Substitutions in a nanobody against a MoaD/ThiS family protein

The starting design is a 124-residue nanobody with no reliably predicted position on its target, a MoaD/ThiS family protein from a Bacteroidota bacterium. All structures and binding outcomes here come from computation, not from laboratory measurement.

Target: MSIQVKLFGPLVDAAGKAEIKIKDIEDTFSLKQEILCQYPAMKDFIFLISVNRKIVKENSTLKSGDEIALLPPFAGG

Starting design: QVQLQESGGGLVQAGGSLRLSCAASGRTFFVLQVGWFRQAPGKEREFVAAVQLYEDSTYYADSVKGRFTISRDNAKNTVFLQMNSLKPEDTAVYYCAGADSMDESTSESDYDYWGKGTQVTVSS

Here is the predicted structure of the unmutated complex.
């Protein structure tokens, strides 16, 4: 199962692209760990995950076709 | 602890323009939409305009379409409401609000974070 992940703001510069593809991931916790493994520069940034246009704050199961984005803060201090 | 802060309000003559600003003052602040609402004396608070932050999509109340423009400056982490061709009926306290969802909504109950408001007064 392949998951497309959209990146925004400074995360695009950290990854070198605006979208990344991650395989064999079943939940948002595992997704975050795999992204940090493949793109260690992202450890320097604060971000949250959105699933299907909604911010998720707890570990959430992912399925094929889910729309995933990594969100930098709007105006965090 | 997270607060939105409005600025740019004031007194202006009918036909004039004002630009309102909305910025976050908390340390970590995540929203998917920023919207503007307004409340005139004796009336309920009503939706004005919103921007969906990561898609840069905008939508407006019918009463302000063509006169008001909502925009975002990512470099300054600020949302603006440009108000042109102002009328006395635009007189109100204007509030900035943020939401955790990208679903379009003109209902204040779907917005989770609110500023204190800024007064706009349009004289005839």

Residues are numbered sequentially along each chain, not by an antibody scheme. Every substitution is in the nanobody, and each mutant is built on and compared with the running best, initially the starting design.

The first mutant combines Leu53Ile and Tyr54Phe in CDR2, and predicted affinity increases. A defined pose emerges, with Ile53 against the target's Phe74 and Phe54 against its Phe8, Leu71 and Pro72. Both put nonpolar side chains on nonpolar surface, though neither can be credited alone. This becomes the running best.

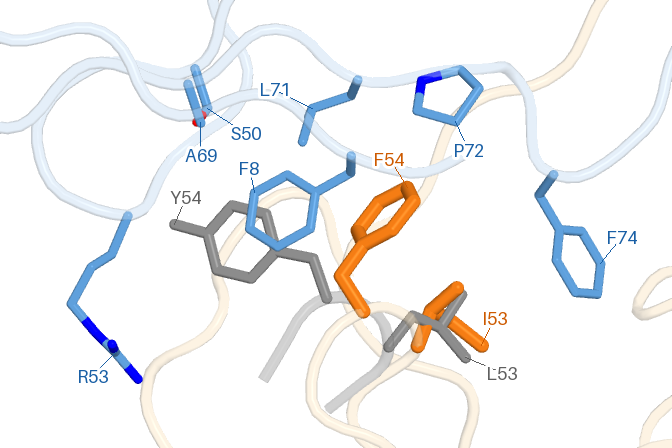
Leu53Ile and Tyr54Phe near the target's Phe8, Leu71, Pro72 and Phe74, with old side chains gray, new ones orange and target residues blue. In every panel, a dashed line is a polar contact in that particular model; the text follows the consensus of the predictions, so the two can differ.

Met102Leu, in CDR3, is expected to reduce affinity. Met102 lies against the target's Arg53 and hydrogen-bonds to it through the backbone, whereas the mutant cannot be placed reliably. Leucine offers the same backbone groups, so its shorter, branched side chain may be the poorer fit.

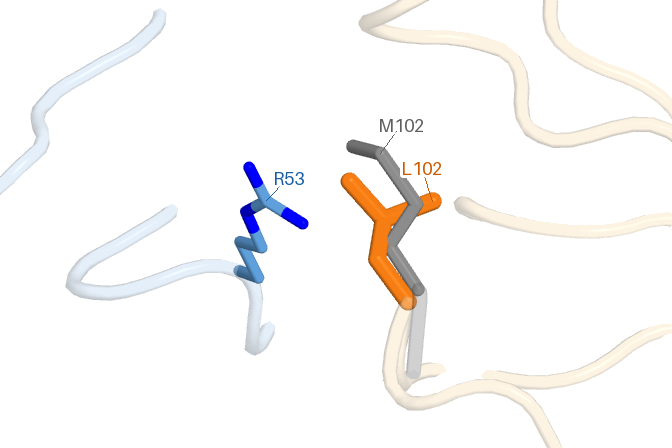
Met102Leu beside the target's Arg53.

With Phe30Met and Val31Thr in CDR1, the modelled interface deteriorates sharply. Phe30 had rested on the target's Ile46, Phe47, Leu48, Pro72 and Pro73, and Val31 on its Phe74; now the pose is uncertain. Either losing the ring or bringing a hydroxyl to nonpolar surface could be responsible.

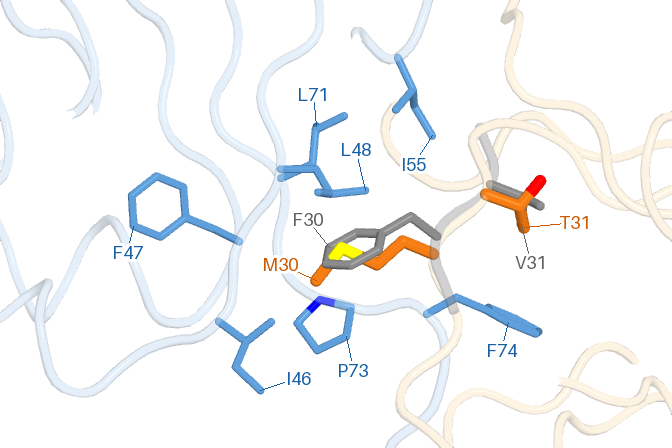
Phe30Met and Val31Thr near the target's Ile46, Phe47, Leu48, Pro73 and Phe74.

Predicted affinity decreases with Phe54Leu in CDR2. Leucine still meets the target's Phe8 and Leu71 but no longer its Pro72, and a new contact between the nanobody's Phe30 and the target's Leu71 does not compensate. An aromatic ring probably spans this patch better.

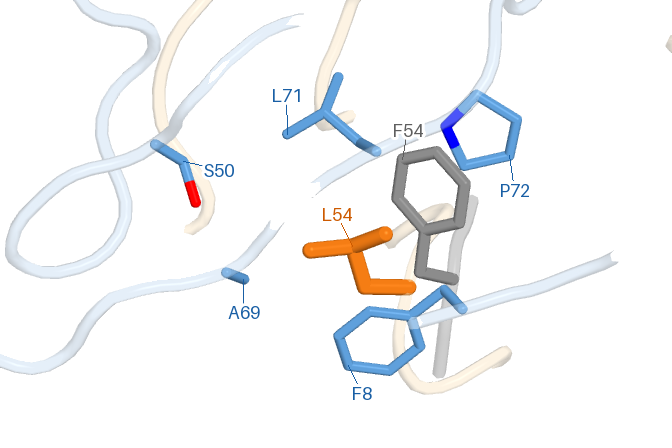
Phe54Leu with the target's Phe8, Leu71 and Pro72.

The CDR3 pair Asp100Glu and Asp103Val is expected to hurt badly. Asp100 had a backbone hydrogen bond and side-by-side contact with the target's Ile55, plus a salt bridge to its Lys57, while Asp103 paired with its Arg53. No dependable pose remains. Valine cannot form a salt bridge, a plausible cost, but the lengthened acid may contribute too.

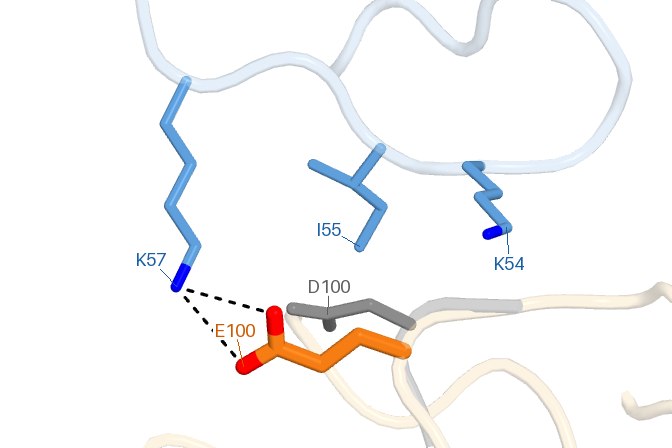
Asp100Glu near the target's Lys54, Ile55 and Lys57.

Phe30Val in CDR1 brings a large decrease in predicted affinity. The model no longer settles on a pose, and this time the change at position 30 stands alone. Valine is hydrophobic but presumably too small to cover the target surface from Ile46 to Leu48 and across to Pro72 and Pro73.

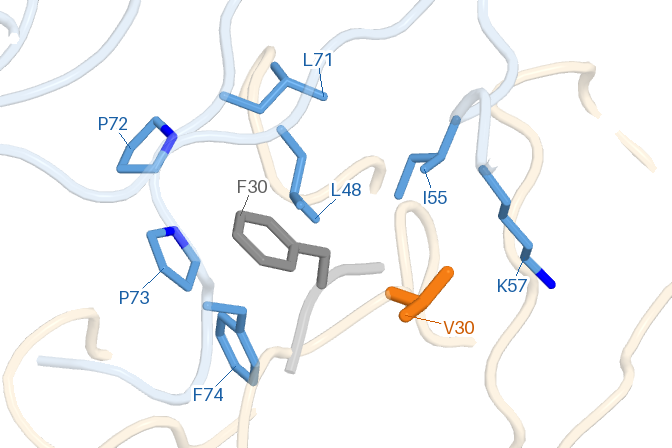
Phe30Val near the target's Leu48, Pro72 and Pro73.

When Gly26Lys in CDR1 joins Ser101Asn in CDR3, the modelled interface deteriorates. Gly26 had only grazed the target's Gly77, and Ser101 its Arg53 and Lys54, yet the placement becomes unreliable. Such light contacts do not explain the result; altered loop shape is one possibility.

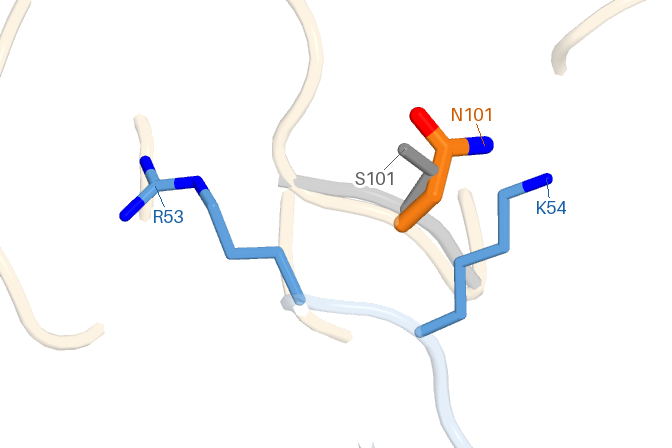
Ser101Asn beside the target's Arg53 and Lys54.

Leu32Ala, in CDR1, is expected to enhance affinity. Leu32 had pressed against the target's Lys54, Ile55 and Leu71, whereas alanine just brushes Ile55. The nanobody's Met102 now reaches the target's Leu71, which suggests that trimming one loop makes room for another. The mutant becomes the running best.

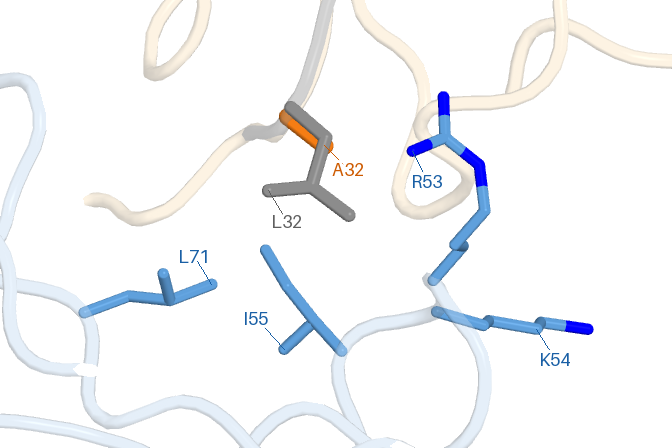
Leu32Ala with the target's Arg53, Lys54, Ile55 and Leu71.

Met102Leu is tried on this new background, and predicted affinity decreases. The backbone hydrogen bonds and packing with the target's Arg53 survive, but the contact with its Leu71 goes. Methionine's reach probably matters here, although the same substitution also fared poorly before that contact existed.

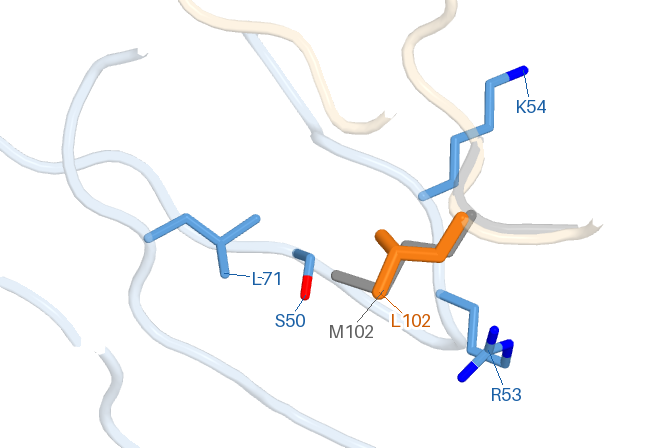
Met102Leu with the target's Arg53 and Leu71.

Together, Thr28Gln in CDR1 and Asp100Glu in CDR3 are expected to hurt. Position 28 trades the target's Pro73 for its Ile46, bringing a polar amide to a nonpolar neighbor. Glu100 keeps the interactions with the target's Ile55 and Lys57 but leaves its Lys54. Either shift could carry the cost.

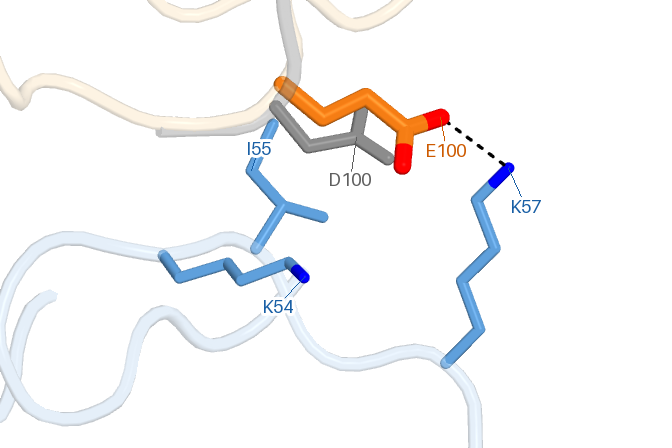
Asp100Glu near the target's Lys54, Ile55 and Lys57.

Predicted affinity decreases steeply with Phe29Leu and Val31Phe in CDR1. Phe29 had packed against the target's Phe74 and made backbone hydrogen bonds to its Phe74 and Ala75; Leu29 keeps only the bond to Phe74. Phe31 contacts that same target residue, as valine did. Moving the bulky ring two positions along may disturb the backbone pairing.

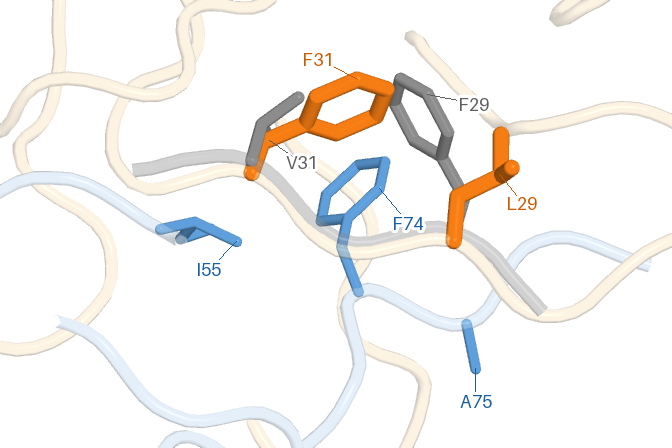
Phe29Leu and Val31Phe near the target's Ile55, Phe74 and Ala75.

The modelled interface deteriorates when Gly26Ala in CDR1 accompanies Phe54Leu in CDR2. Ala26 gains a faint touch on the target's Ala75, and Leu54 again falls short of its Pro72. The nanobody's Phe30 gains a backbone hydrogen bond to the target's Lys57, and Ala32 sits more firmly on the target's Ile55. However, Thr28 and Phe29 lose their packing on the target's Pro73 and Phe74, respectively, and the nanobody's Glu55 loses its salt bridge to the target's Arg53. The outcome agrees with Phe54Leu alone, leaving the effect of Ala26 unclear.

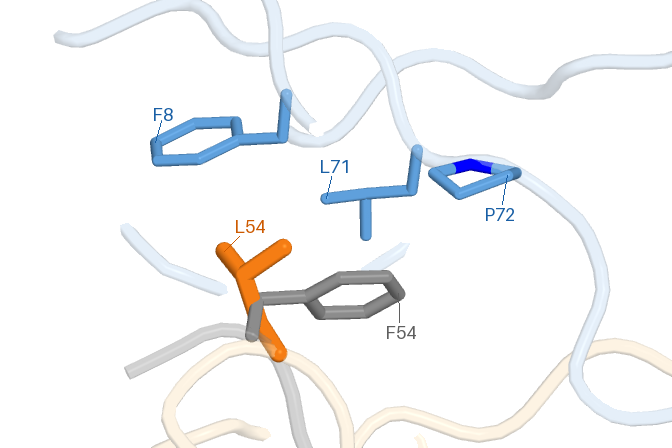
Phe54Leu beside the target's Phe8, Leu71 and Pro72.

Gln33Ala in CDR1 with Glu55Asp in CDR2 is expected to reduce affinity greatly. Position 33 has no persistent target contact in either form. Asp55 keeps the charge but loses the salt bridge to the target's Arg53, perhaps because it is one carbon shorter. The nanobody's Phe30 and Phe54 also come away from the target's Phe47 and Pro72, respectively. An indirect role for Gln33 cannot be excluded.

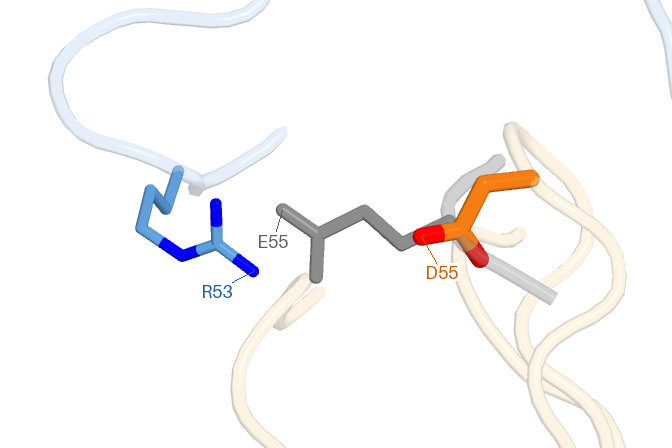
Glu55Asp and the target's Arg53.

With Thr28Leu in CDR1 and Phe54Tyr in CDR2, the modelled interface improves. Threonine had met only the target's Pro73, while leucine also reaches its Ile46 and Gly76. Tyr54, the starting residue restored, keeps the ring contacts with the target's Phe8, Leu71 and Pro72 and adds a hydrogen bond to the Pro72 backbone. Both gains are plausible contributors, and the pair is carried forward as the running best.

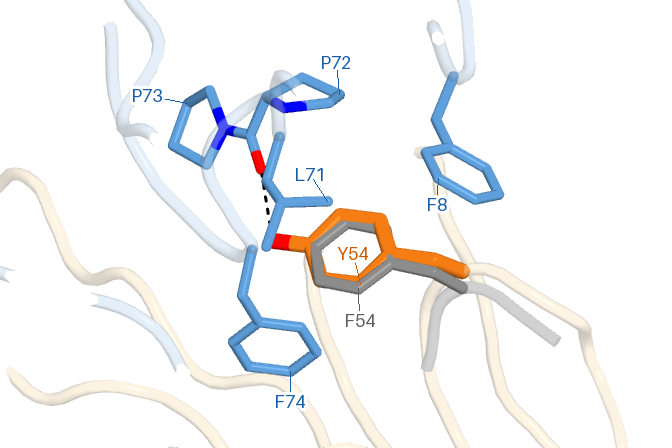
Phe54Tyr with the target's Phe8, Leu71 and Pro72.

Combining Met102Leu and Glu108Pro in CDR3 is expected to hurt. Leu102 again holds the target's Arg53 but misses its Leu71, and the nanobody's framework Asn77 loses contact with the target's Phe74. Position 108 stays clear of the target throughout. The result fits the earlier leucine mutants, though proline could also alter the loop.

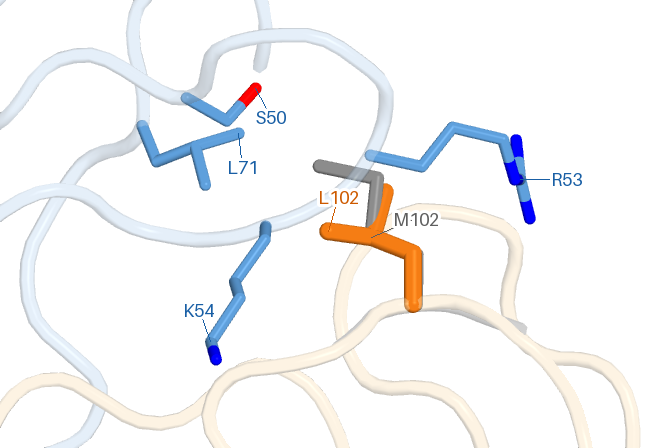
Met102Leu near the target's Arg53 and Leu71.

For Phe30Gly in CDR1 with Ser101Thr in CDR3, predicted affinity decreases by a wide margin. The broad footprint of Phe30 shrinks to glancing contact with the target's Leu48 and Ile55. The nanobody's Leu28 also leaves the target's Pro73 and Gly76, and Phe29 loses its backbone bond to the target's Phe74. Thr101 skims the target's Arg53 and Lys54 just as serine did, so the missing ring is the likelier cause, consistent with Phe30Val.

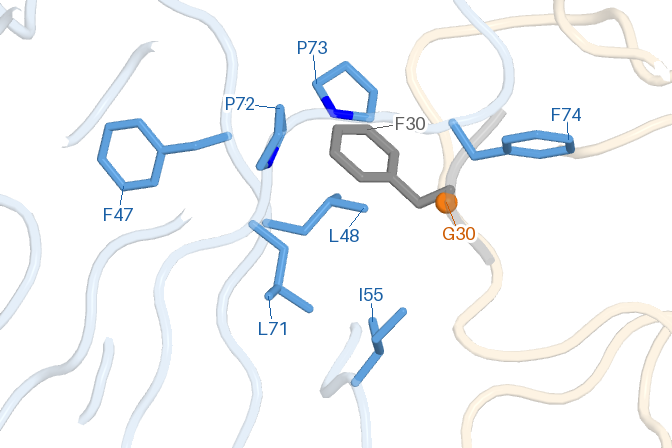
Phe30Gly near the target's Phe47, Leu48, Pro72 and Pro73.

The best design overall is the one that gained Thr28Leu and Phe54Tyr. It differs from the start by Thr28Leu, Leu32Ala and Leu53Ile, with much higher predicted affinity and a confidently modelled interface.

Final design: QVQLQESGGGLVQAGGSLRLSCAASGRLFFVAQVGWFRQAPGKEREFVAAVQIYEDSTYYADSVKGRFTISRDNAKNTVFLQMNSLKPEDTAVYYCAGADSMDESTSESDYDYWGKGTQVTVSS

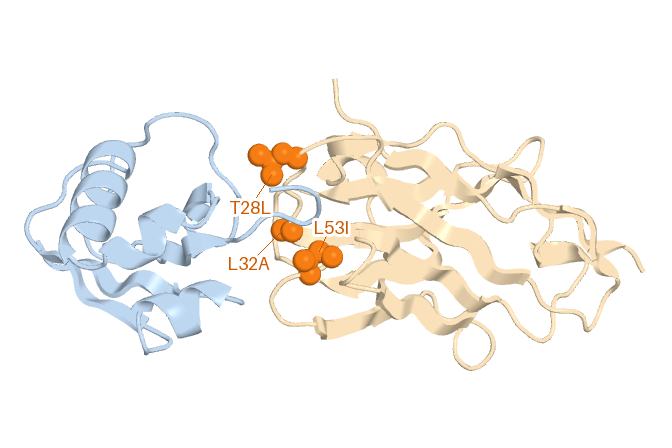
The whole final complex, with the target pale blue, the nanobody pale orange and side chains that differ from the start as orange spheres.

The predictions favor a binder that covers this target's nonpolar surface with well-sized side chains. The nanobody needs a large ring at position 30, over the target's Ile46, Phe47, Leu48, Pro72 and Pro73, and an aromatic residue at 54, over the target's Phe8, Leu71 and Pro72. The best combination has tyrosine there and leucine at 28. The target's Phe74 is surrounded by the nanobody's Val31, Val34 and Ile53 and framework Ala24, Arg72, Asn77 and Val79, while the backbone of the nanobody's Phe29 pairs with the target's Phe74 and Ala75.

Along the target's basic stretch, the predictions favor acidic partners and backbone hydrogen bonds. The nanobody's Glu55 and Asp103 form salt bridges with the target's Arg53, Asp100 bonds to the backbone of the target's Ile55, and Tyr113 hydrogen-bonds to the target's Lys57. A small alanine at nanobody position 32 appears to let the long, flexible Met102 reach the target's Leu71.

The clearest things to avoid in the nanobody are a smaller side chain at 30, leucine at 54 or 102, and the bulk of leucine at 32. Changing the length or charge of the interface acids, or altering Phe29 and Val31, also looks unfavorable in the predictions, though those substitutions were tested only in pairs.